The target is the major type 1 subunit fimbrin (pilin) of Luteibacter, possibly a single domain of it. The site spans several strands and adjoining loops, including a run of aspartates with basic residues nearby.

Target sequence: MKISTITLAIAITLGATSFTAGAADLDGTINFTGSLTTSTCLIEGKPPGQNLAKKDVDLGGVPIGKLATAGATAGDRGFSITIGGSGDTGCEDGKLARVGFDTSSPLLDTTTGRLNVDAGGATGVQIEVANQDDDKAIHMFTERSHPVVIANHTAVIPLIARYHSLGNPVAGTANSRIGFNVTFD

Starting antibody Fv: VH: QVHLVQSGSELKKPGASVKVSCKASGYDFTIYTMKWVRQAPGQGLEWMGWIYTGSGLPAYAQGFTGRFVFSLDTSVDTAFLEISSLKTEDTGIYYCATVTFKYENPEDNDLTREEVWGRGTLVTVSS VL: QSVLTQPPSASGTPGQSVNISCSGSSSNIGDDYVYWYQQLPGTAPKLLIYRTNNRASGVPDRFSGSKSDTSASLAISGLRSEDEADYYCATSDDYFDPNLFGGGTKLTVL

The two are predicted to dock like this:
Amino acid sequence: MKISTITLAIAITLGATSFTAGAADLDGTINFTGSLTTSTCLIEGKPPGQNLAKKDVDLGGVPIGKLATAGATAGDRGFSITIGGSGDTGCEDGKLARVGFDTSSPLLDTTTGRLNVDAGGATGVQIEVANQDDDKAIHMFTERSHPVVIANHTAVIPLIARYHSLGNPVAGTANSRIGFNVTFD
Amino acid sequence: QVHLVQSGSELKKPGASVKVSCKASGYDFTIYTMKWVRQAPGQGLEWMGWIYTGSGLPAYAQGFTGRFVFSLDTSVDTAFLEISSLKTEDTGIYYCATVTFKYENPEDNDLTREEVWGRGTLVTVSS
Amino acid sequence: QSVLTQPPSASGTPGQSVNISCSGSSSNIGDDYVYWYQQLPGTAPKLLIYRTNNRASGVPDRFSGSKSDTSASLAISGLRSEDEADYYCATSDDYFDPNLFGGGTKLTVL
């Protein structure tokens, strides 16, 4: 009986005033991501739009001395994202395909456009992704890959992954990840 | 081995047009971007722009967005630079260049970077 | 638009070291990789250094590249008479996305 009277009168008035002065009155953010497309291209052999495609790139081990100075690079590995396939008749020829990256990824450094590696491993290094067609690095926060035209219901977008030194690297595991999507023009 | 073979020297009058060719060999032409560079007599190098060979989309540096056209013929692995309404200031050597990658060992995707330049095409514009 | 500034000339004697500078801005050298090219008389340019400090295949280790802030440097140690050439730095301007060349430095080996 006494609990309901005290809780109603005092708890409401105390909680409202002091917190609104210094911060936003939001409890959180709900992010909605998605796309509507007229294309039904398979992405790495999987249906689009459900994060089903996986691409694993093994950069291998590199001697830490190759990354001793800031801006040094090592461990170049080619990989590609395959769009469509010869039997994918819904993947329309003549469209331009590009790889885009999930700009909300926790490991994406939005300033450099490179990926940080998992905590507890190597330090002083990031993972860079570049267009294989001219070796130009992709700023994964602001840019997409260079375009490739769909022909015979297929496009293959060739990329490079490599280590990029921030200076004074410490050896350890260097694992990372980012979501990707394919866009069409 | 990667090669870029450019067409021979051109002598033109002001107001004419010229089309310089750059034939690629030794790699998959449609993967690697082709870049164009101008060098006026006794002067430095200027990037003119590039063309994405996988899409045919050109990009032009500032100052090259008018009379200069990049194009491709992928059936013969050839890139073209066309200059219209030639001026005497267009006199110079025009280079094509590309960056390619080749696999040293396909099993581990280990890549070797190569940058290859054509020998250049002299275009002389004089009345 | 950004400009890459190089000294118009440099000189040294065989066996010495020289540095060729390339001055730019935060939007080109500061943000992007630097490339160095050698052009021997009457020939096409040849890549020496890519992505700031990587030597191209076949380039001797007496050639090295570095950058700090908005400036880059090509160092040539153990200078030889065959190093007499024009040297160009290059980078891209993020805002315009074309490659930029410096004005070139004529290296004379005395």

Binder residues carry HC (heavy chain) or LC (light chain), numbered sequentially along each chain; unprefixed residues belong to the target. Structures and binding outcomes alike are computed, not measured. Each step modifies the working design, the best so far, and is compared with it.

## Step 1: HC 110

The substitution is D to R at HC position 110, in CDR-H3, where the aspartate only grazes D76 and R77. Computed binding drops sharply, and the starting design stays. The variant has no reliable pose, but a positive charge beside R77 plausibly causes repulsion.

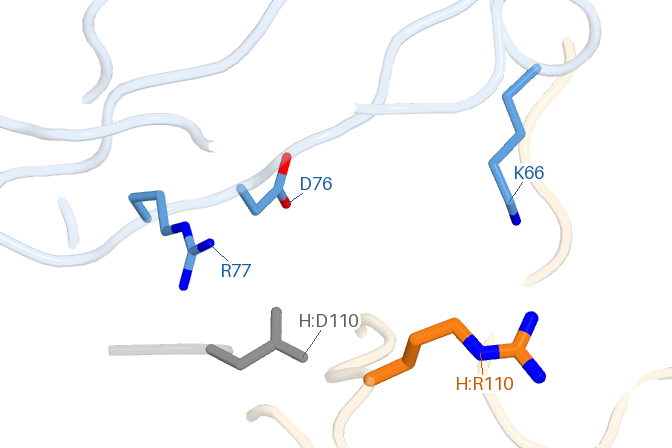
HC D110R, overlaid on the earlier design's pose near K66, D76 and R77, with the old side chain gray, the new one orange and target residues blue. Throughout, dashed lines are the polar contacts of just the one model drawn; only those that persist from model to model count as bonds in the text.

## Step 2: HC 52

Next is Y to R at HC position 52, in CDR-H2, where the tyrosine rests against H146 and P147. The result is a predicted gain, and this becomes the working design. The arginine forms salt bridges with D133 and D134 and hydrogen-bonds to H146. Pairing with the acidic loop probably outweighs the contacts that nearby HC residues lose with L96, P147 and V149.

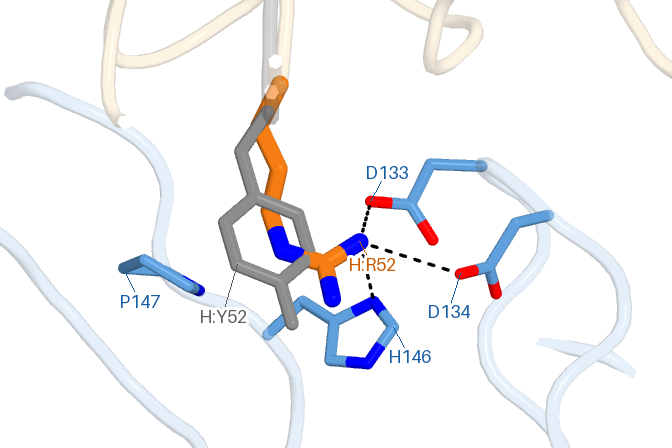
HC Y52R with D133, D134, H146 and P147.

## Step 3: HC 31, HC 111 and LC 35

This step combines I to A at HC position 31, L to A at HC position 111 and Y to W at LC position 35. The isoleucine brushes D133 and P158, the leucine lies against R77, G78 and I160, and the tyrosine has no consistent contact. The variant falls far behind in the prediction, without a dependable pose, and is dropped. Lost leucine packing may contribute, but no substitution is isolated.

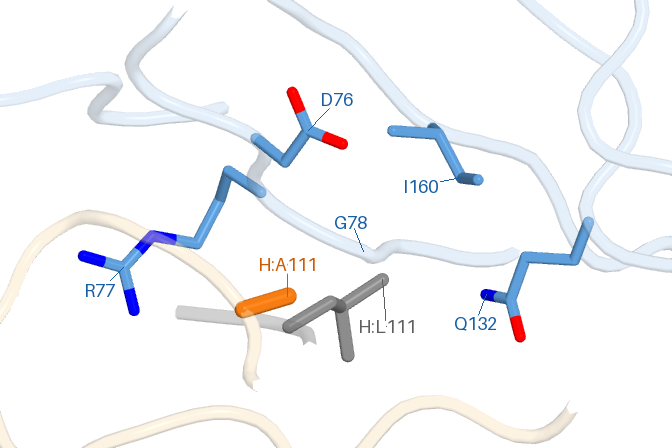
HC L111A with D76, R77, G78, Q132 and I160.

## Step 4: HC 32

Y to T at HC position 32 replaces a CDR-H1 ring that hydrogen-bonds to Q132 and lies against Q132 and D133. The change is predicted to be neutral, so the tyrosine stays. Threonine scarcely reaches D133, but contacts gained elsewhere with P147, V149 and P158 may compensate.

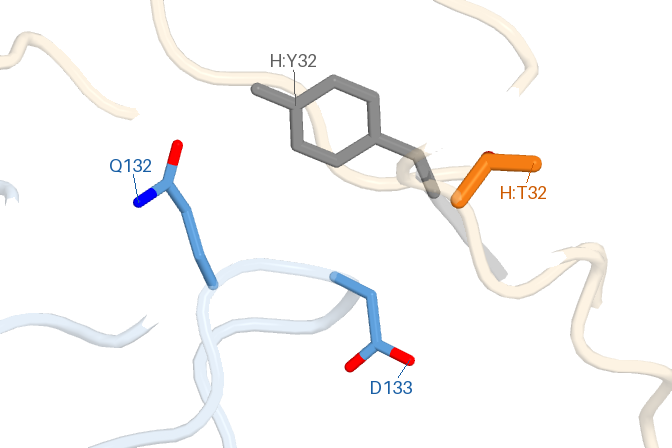
HC Y32T with Q132 and D133.

## Step 5: HC 57

L to G at HC position 57 removes a CDR-H2 side chain that lightly touches L96 and P147. Computed binding holds level, and the working design stands. Glycine makes no lasting contact, suggesting that this edge contributes little.

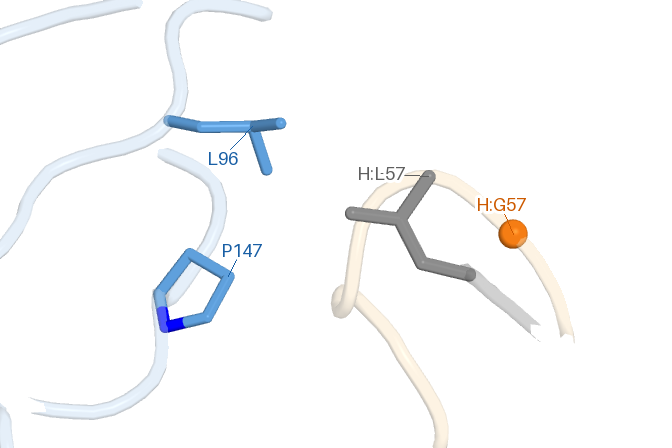
HC L57G with L96 and P147.

## Step 6: HC 33

The substitution is T to A at HC position 33, in CDR-H1. The threonine hydrogen-bonds to D133 through both backbone and side chain. A large predicted loss follows, and threonine is retained. Alanine keeps the backbone bond but lacks the hydroxyl, while CDR-H3 loses contacts with G78 and I160. The side-chain bond may help seat the wider interface.

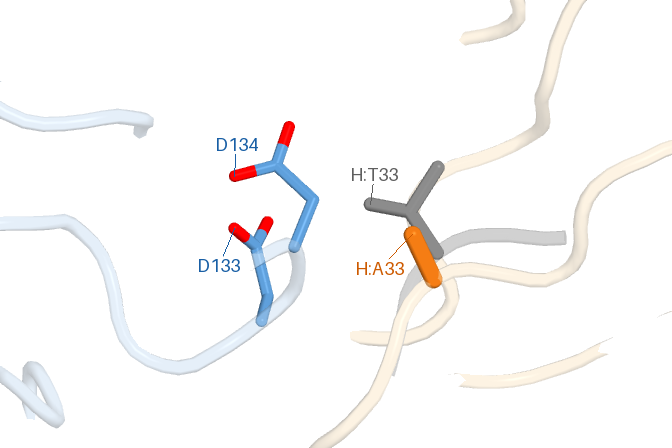
HC T33A with D133 and D134.

## Step 7: HC 33

T to H at HC position 33 puts a polar ring in place of the hydroxyl bonded to D133. This variant is predicted to bind much more weakly and is set aside. No convincing pose emerges; the ring may be too bulky to reproduce threonine's geometry.

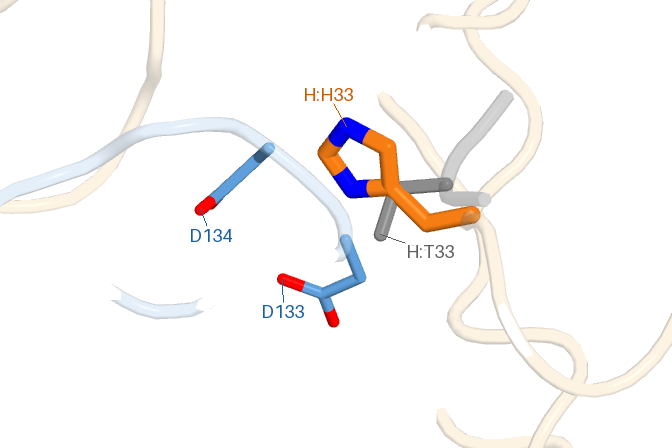
HC T33H with D133 and D134.

## Step 8: HC 99

V to F at HC position 99 enlarges a CDR-H3 residue that just reaches D133 and D135. Computed binding goes down, so valine stays. The ring presses against D133, D134 and D135, while other CDR-H3 residues lose their contacts with G78 and a salt bridge to R77. Its bulk likely displaces the binder loop.

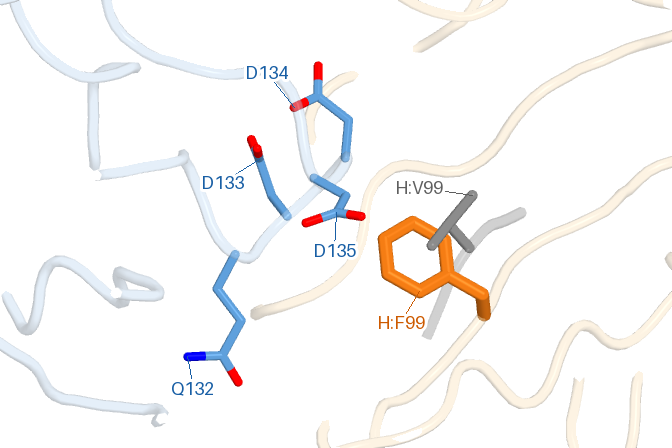
HC V99F with Q132, D133, D134 and D135.

## Step 9: HC 52

R to H at HC position 52 replaces the residue that pairs with D133 and D134 and bonds to H146. The variant comes out behind in the prediction, and arginine remains. Histidine hydrogen-bonds to D133 and touches H146 and P147, but forms no salt bridge. Like the original tyrosine, it lacks arginine's dependable positive charge, which probably matters here.

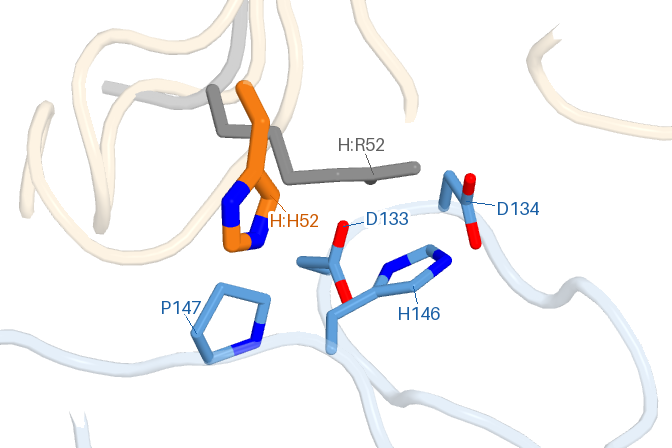
HC R52H with D133, D134, H146 and P147.

## Step 10: HC 31, HC 32 and LC 51

The substitutions are I to L at HC position 31, Y to F at HC position 32 and R to Y at LC position 51. The isoleucine skims D133 and P158, and the tyrosine bonds to Q132. The arginine, in CDR-L2, bonds to T73 and forms salt bridges with D76 and D135, despite lying against R162. Together they are predicted to be strongly deleterious and are discarded. No reliable pose results. Losing the salt bridges is a plausible cause, though untested alone.

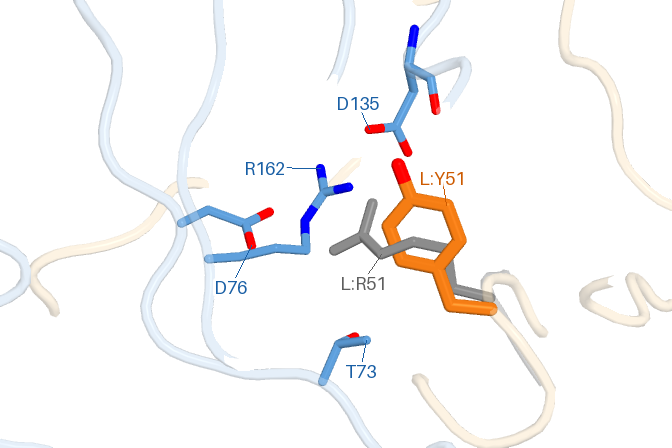
LC R51Y, overlaid on the earlier design's pose, with T73, D76, D135 and R162.

## Step 11: HC 33

T to N at HC position 33 exchanges the hydroxyl bonded to D133 for an amide. Computed binding falls steeply, and the working design is unchanged. The model settles on no clear pose. Alongside alanine and histidine, this suggests that the position needs threonine's particular shape and hydroxyl, beyond polarity alone.

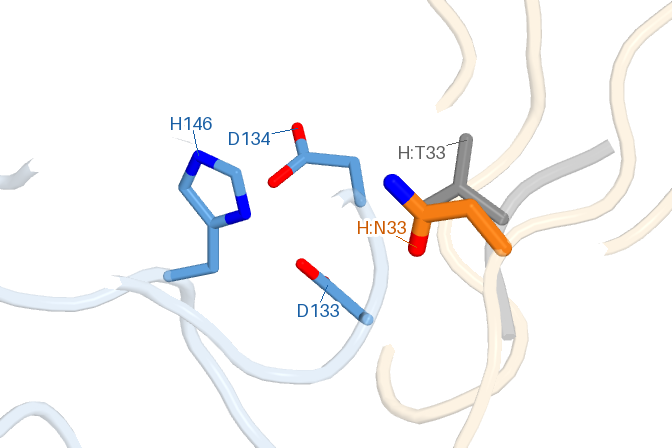
HC T33N with D133, D134 and H146.

## Step 12: HC 110

Here the substitution is D to L at HC position 110, where the aspartate now forms a salt bridge with R77. The variant is predicted to bind more tightly and becomes the working design. Leucine lies against R77, and HC D108 takes over the salt bridge. R77 thus gets both nonpolar cover and an acidic partner, which may explain why leucine suits a position where arginine does not.

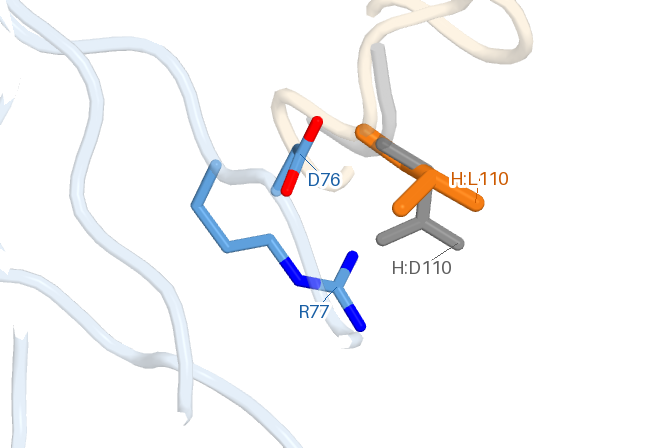
HC D110L with D76 and R77.

## Step 13: HC 99

V to I at HC position 99 lengthens the side chain that grazes D133 and D135. The predicted effect is neutral, so valine is kept. Isoleucine touches D134, apparently fitting without the disruption seen with phenylalanine.

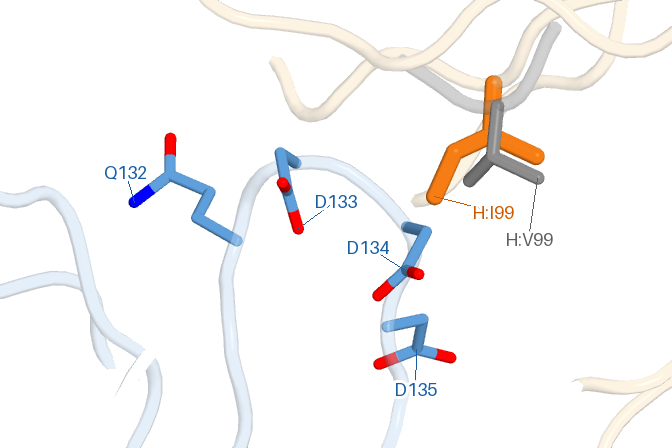
HC V99I with Q132, D133, D134 and D135.

## Step 14: HC 99, HC 102 and LC 92

V to I at HC position 99 joins K to M at HC position 102 and S to W at LC position 92, in CDR-L3. The valine lightly touches D133 and D135; the other two have no persistent contact. Computed binding goes up, and all three enter the working design. Isoleucine lies along D133 to D135, while methionine makes no steady contact. Tryptophan rests against K136, which also gains a salt bridge from LC D32, although HC L111 loses I160. Since isoleucine alone is neutral, engaging K136 is a plausible explanation, but the credit cannot be divided.

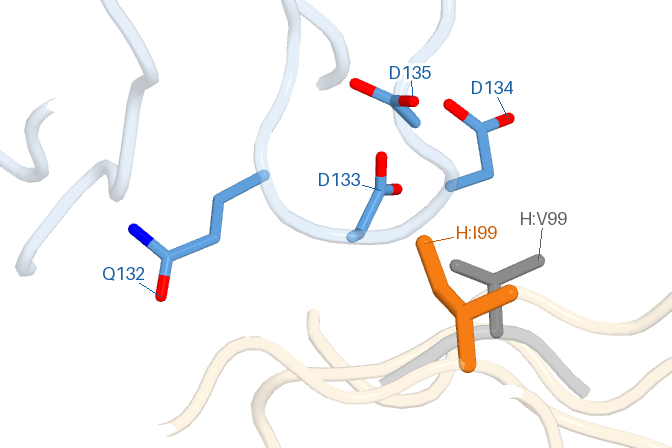
HC V99I with Q132, D133, D134 and D135.

## Step 15: HC 33, HC 54 and LC 52

This step combines T to V at HC position 33, G to A at HC position 54 and T to N at LC position 52. The HC threonine bonds to D133, the glycine now has a backbone bond to V149, and the LC threonine has no regular contact. The outcome is a predicted loss, and none is carried forward. Both backbone bonds survive, valine touches D133 and D134, alanine reaches V148, and asparagine bonds to the G71 backbone. The missing hydroxyl at HC 33 would fit earlier results, but is not isolated here.

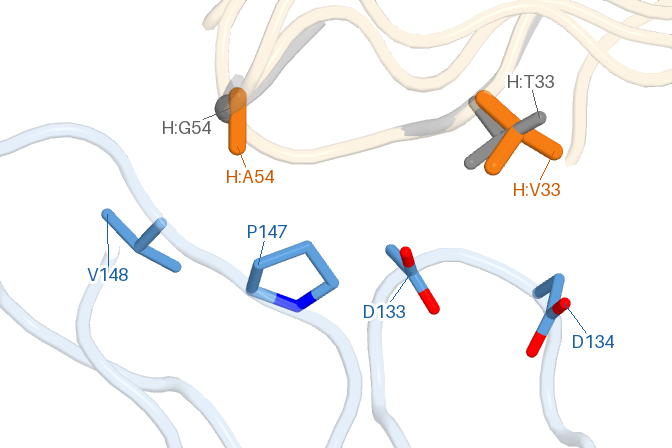
HC T33V and HC G54A with D133, D134, P147 and V148.

## What the predictions favor

The best design comes from step 14 and is predicted to bind far more tightly than the start. It carries HC R52, HC I99, HC M102, HC L110 and LC W92.

Final sequence: VH: QVHLVQSGSELKKPGASVKVSCKASGYDFTIYTMKWVRQAPGQGLEWMGWIRTGSGLPAYAQGFTGRFVFSLDTSVDTAFLEISSLKTEDTGIYYCATITFMYENPEDNLLTREEVWGRGTLVTVSS VL: QSVLTQPPSASGTPGQSVNISCSGSSSNIGDDYVYWYQQLPGTAPKLLIYRTNNRASGVPDRFSGSKSDTSASLAISGLRSEDEADYYCATWDDYFDPNLFGGGTKLTVL

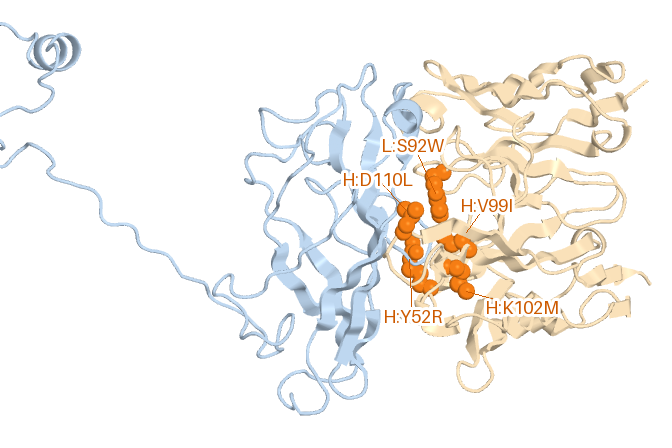
The final complex, with the target pale blue, the binder pale orange and side chains that differ from the start as orange spheres.

The predictions center on the acidic D133 to D135 loop. They favor threonine at HC 33 bonding to D133, arginine at HC 52 pairing with D133 and D134, and a modest aliphatic side chain at HC 99. HC R113 and LC R51 supply positive charge at D135, though neither is tested alone.

Around R77, the models prefer leucine at HC 110 with an acid at HC 108. K136 similarly accepts a ring at LC 92 and an acid at LC 32, on less direct evidence. HC F101 against I160 and LC Y33 against E128 and H164 persist in the modelled interface but are never varied. HC 32 and HC 57 each tolerate a smaller residue.

The predictions argue against replacing HC T33, giving up the charge at HC 52, placing arginine at HC 110 or crowding HC 99 with an aromatic ring.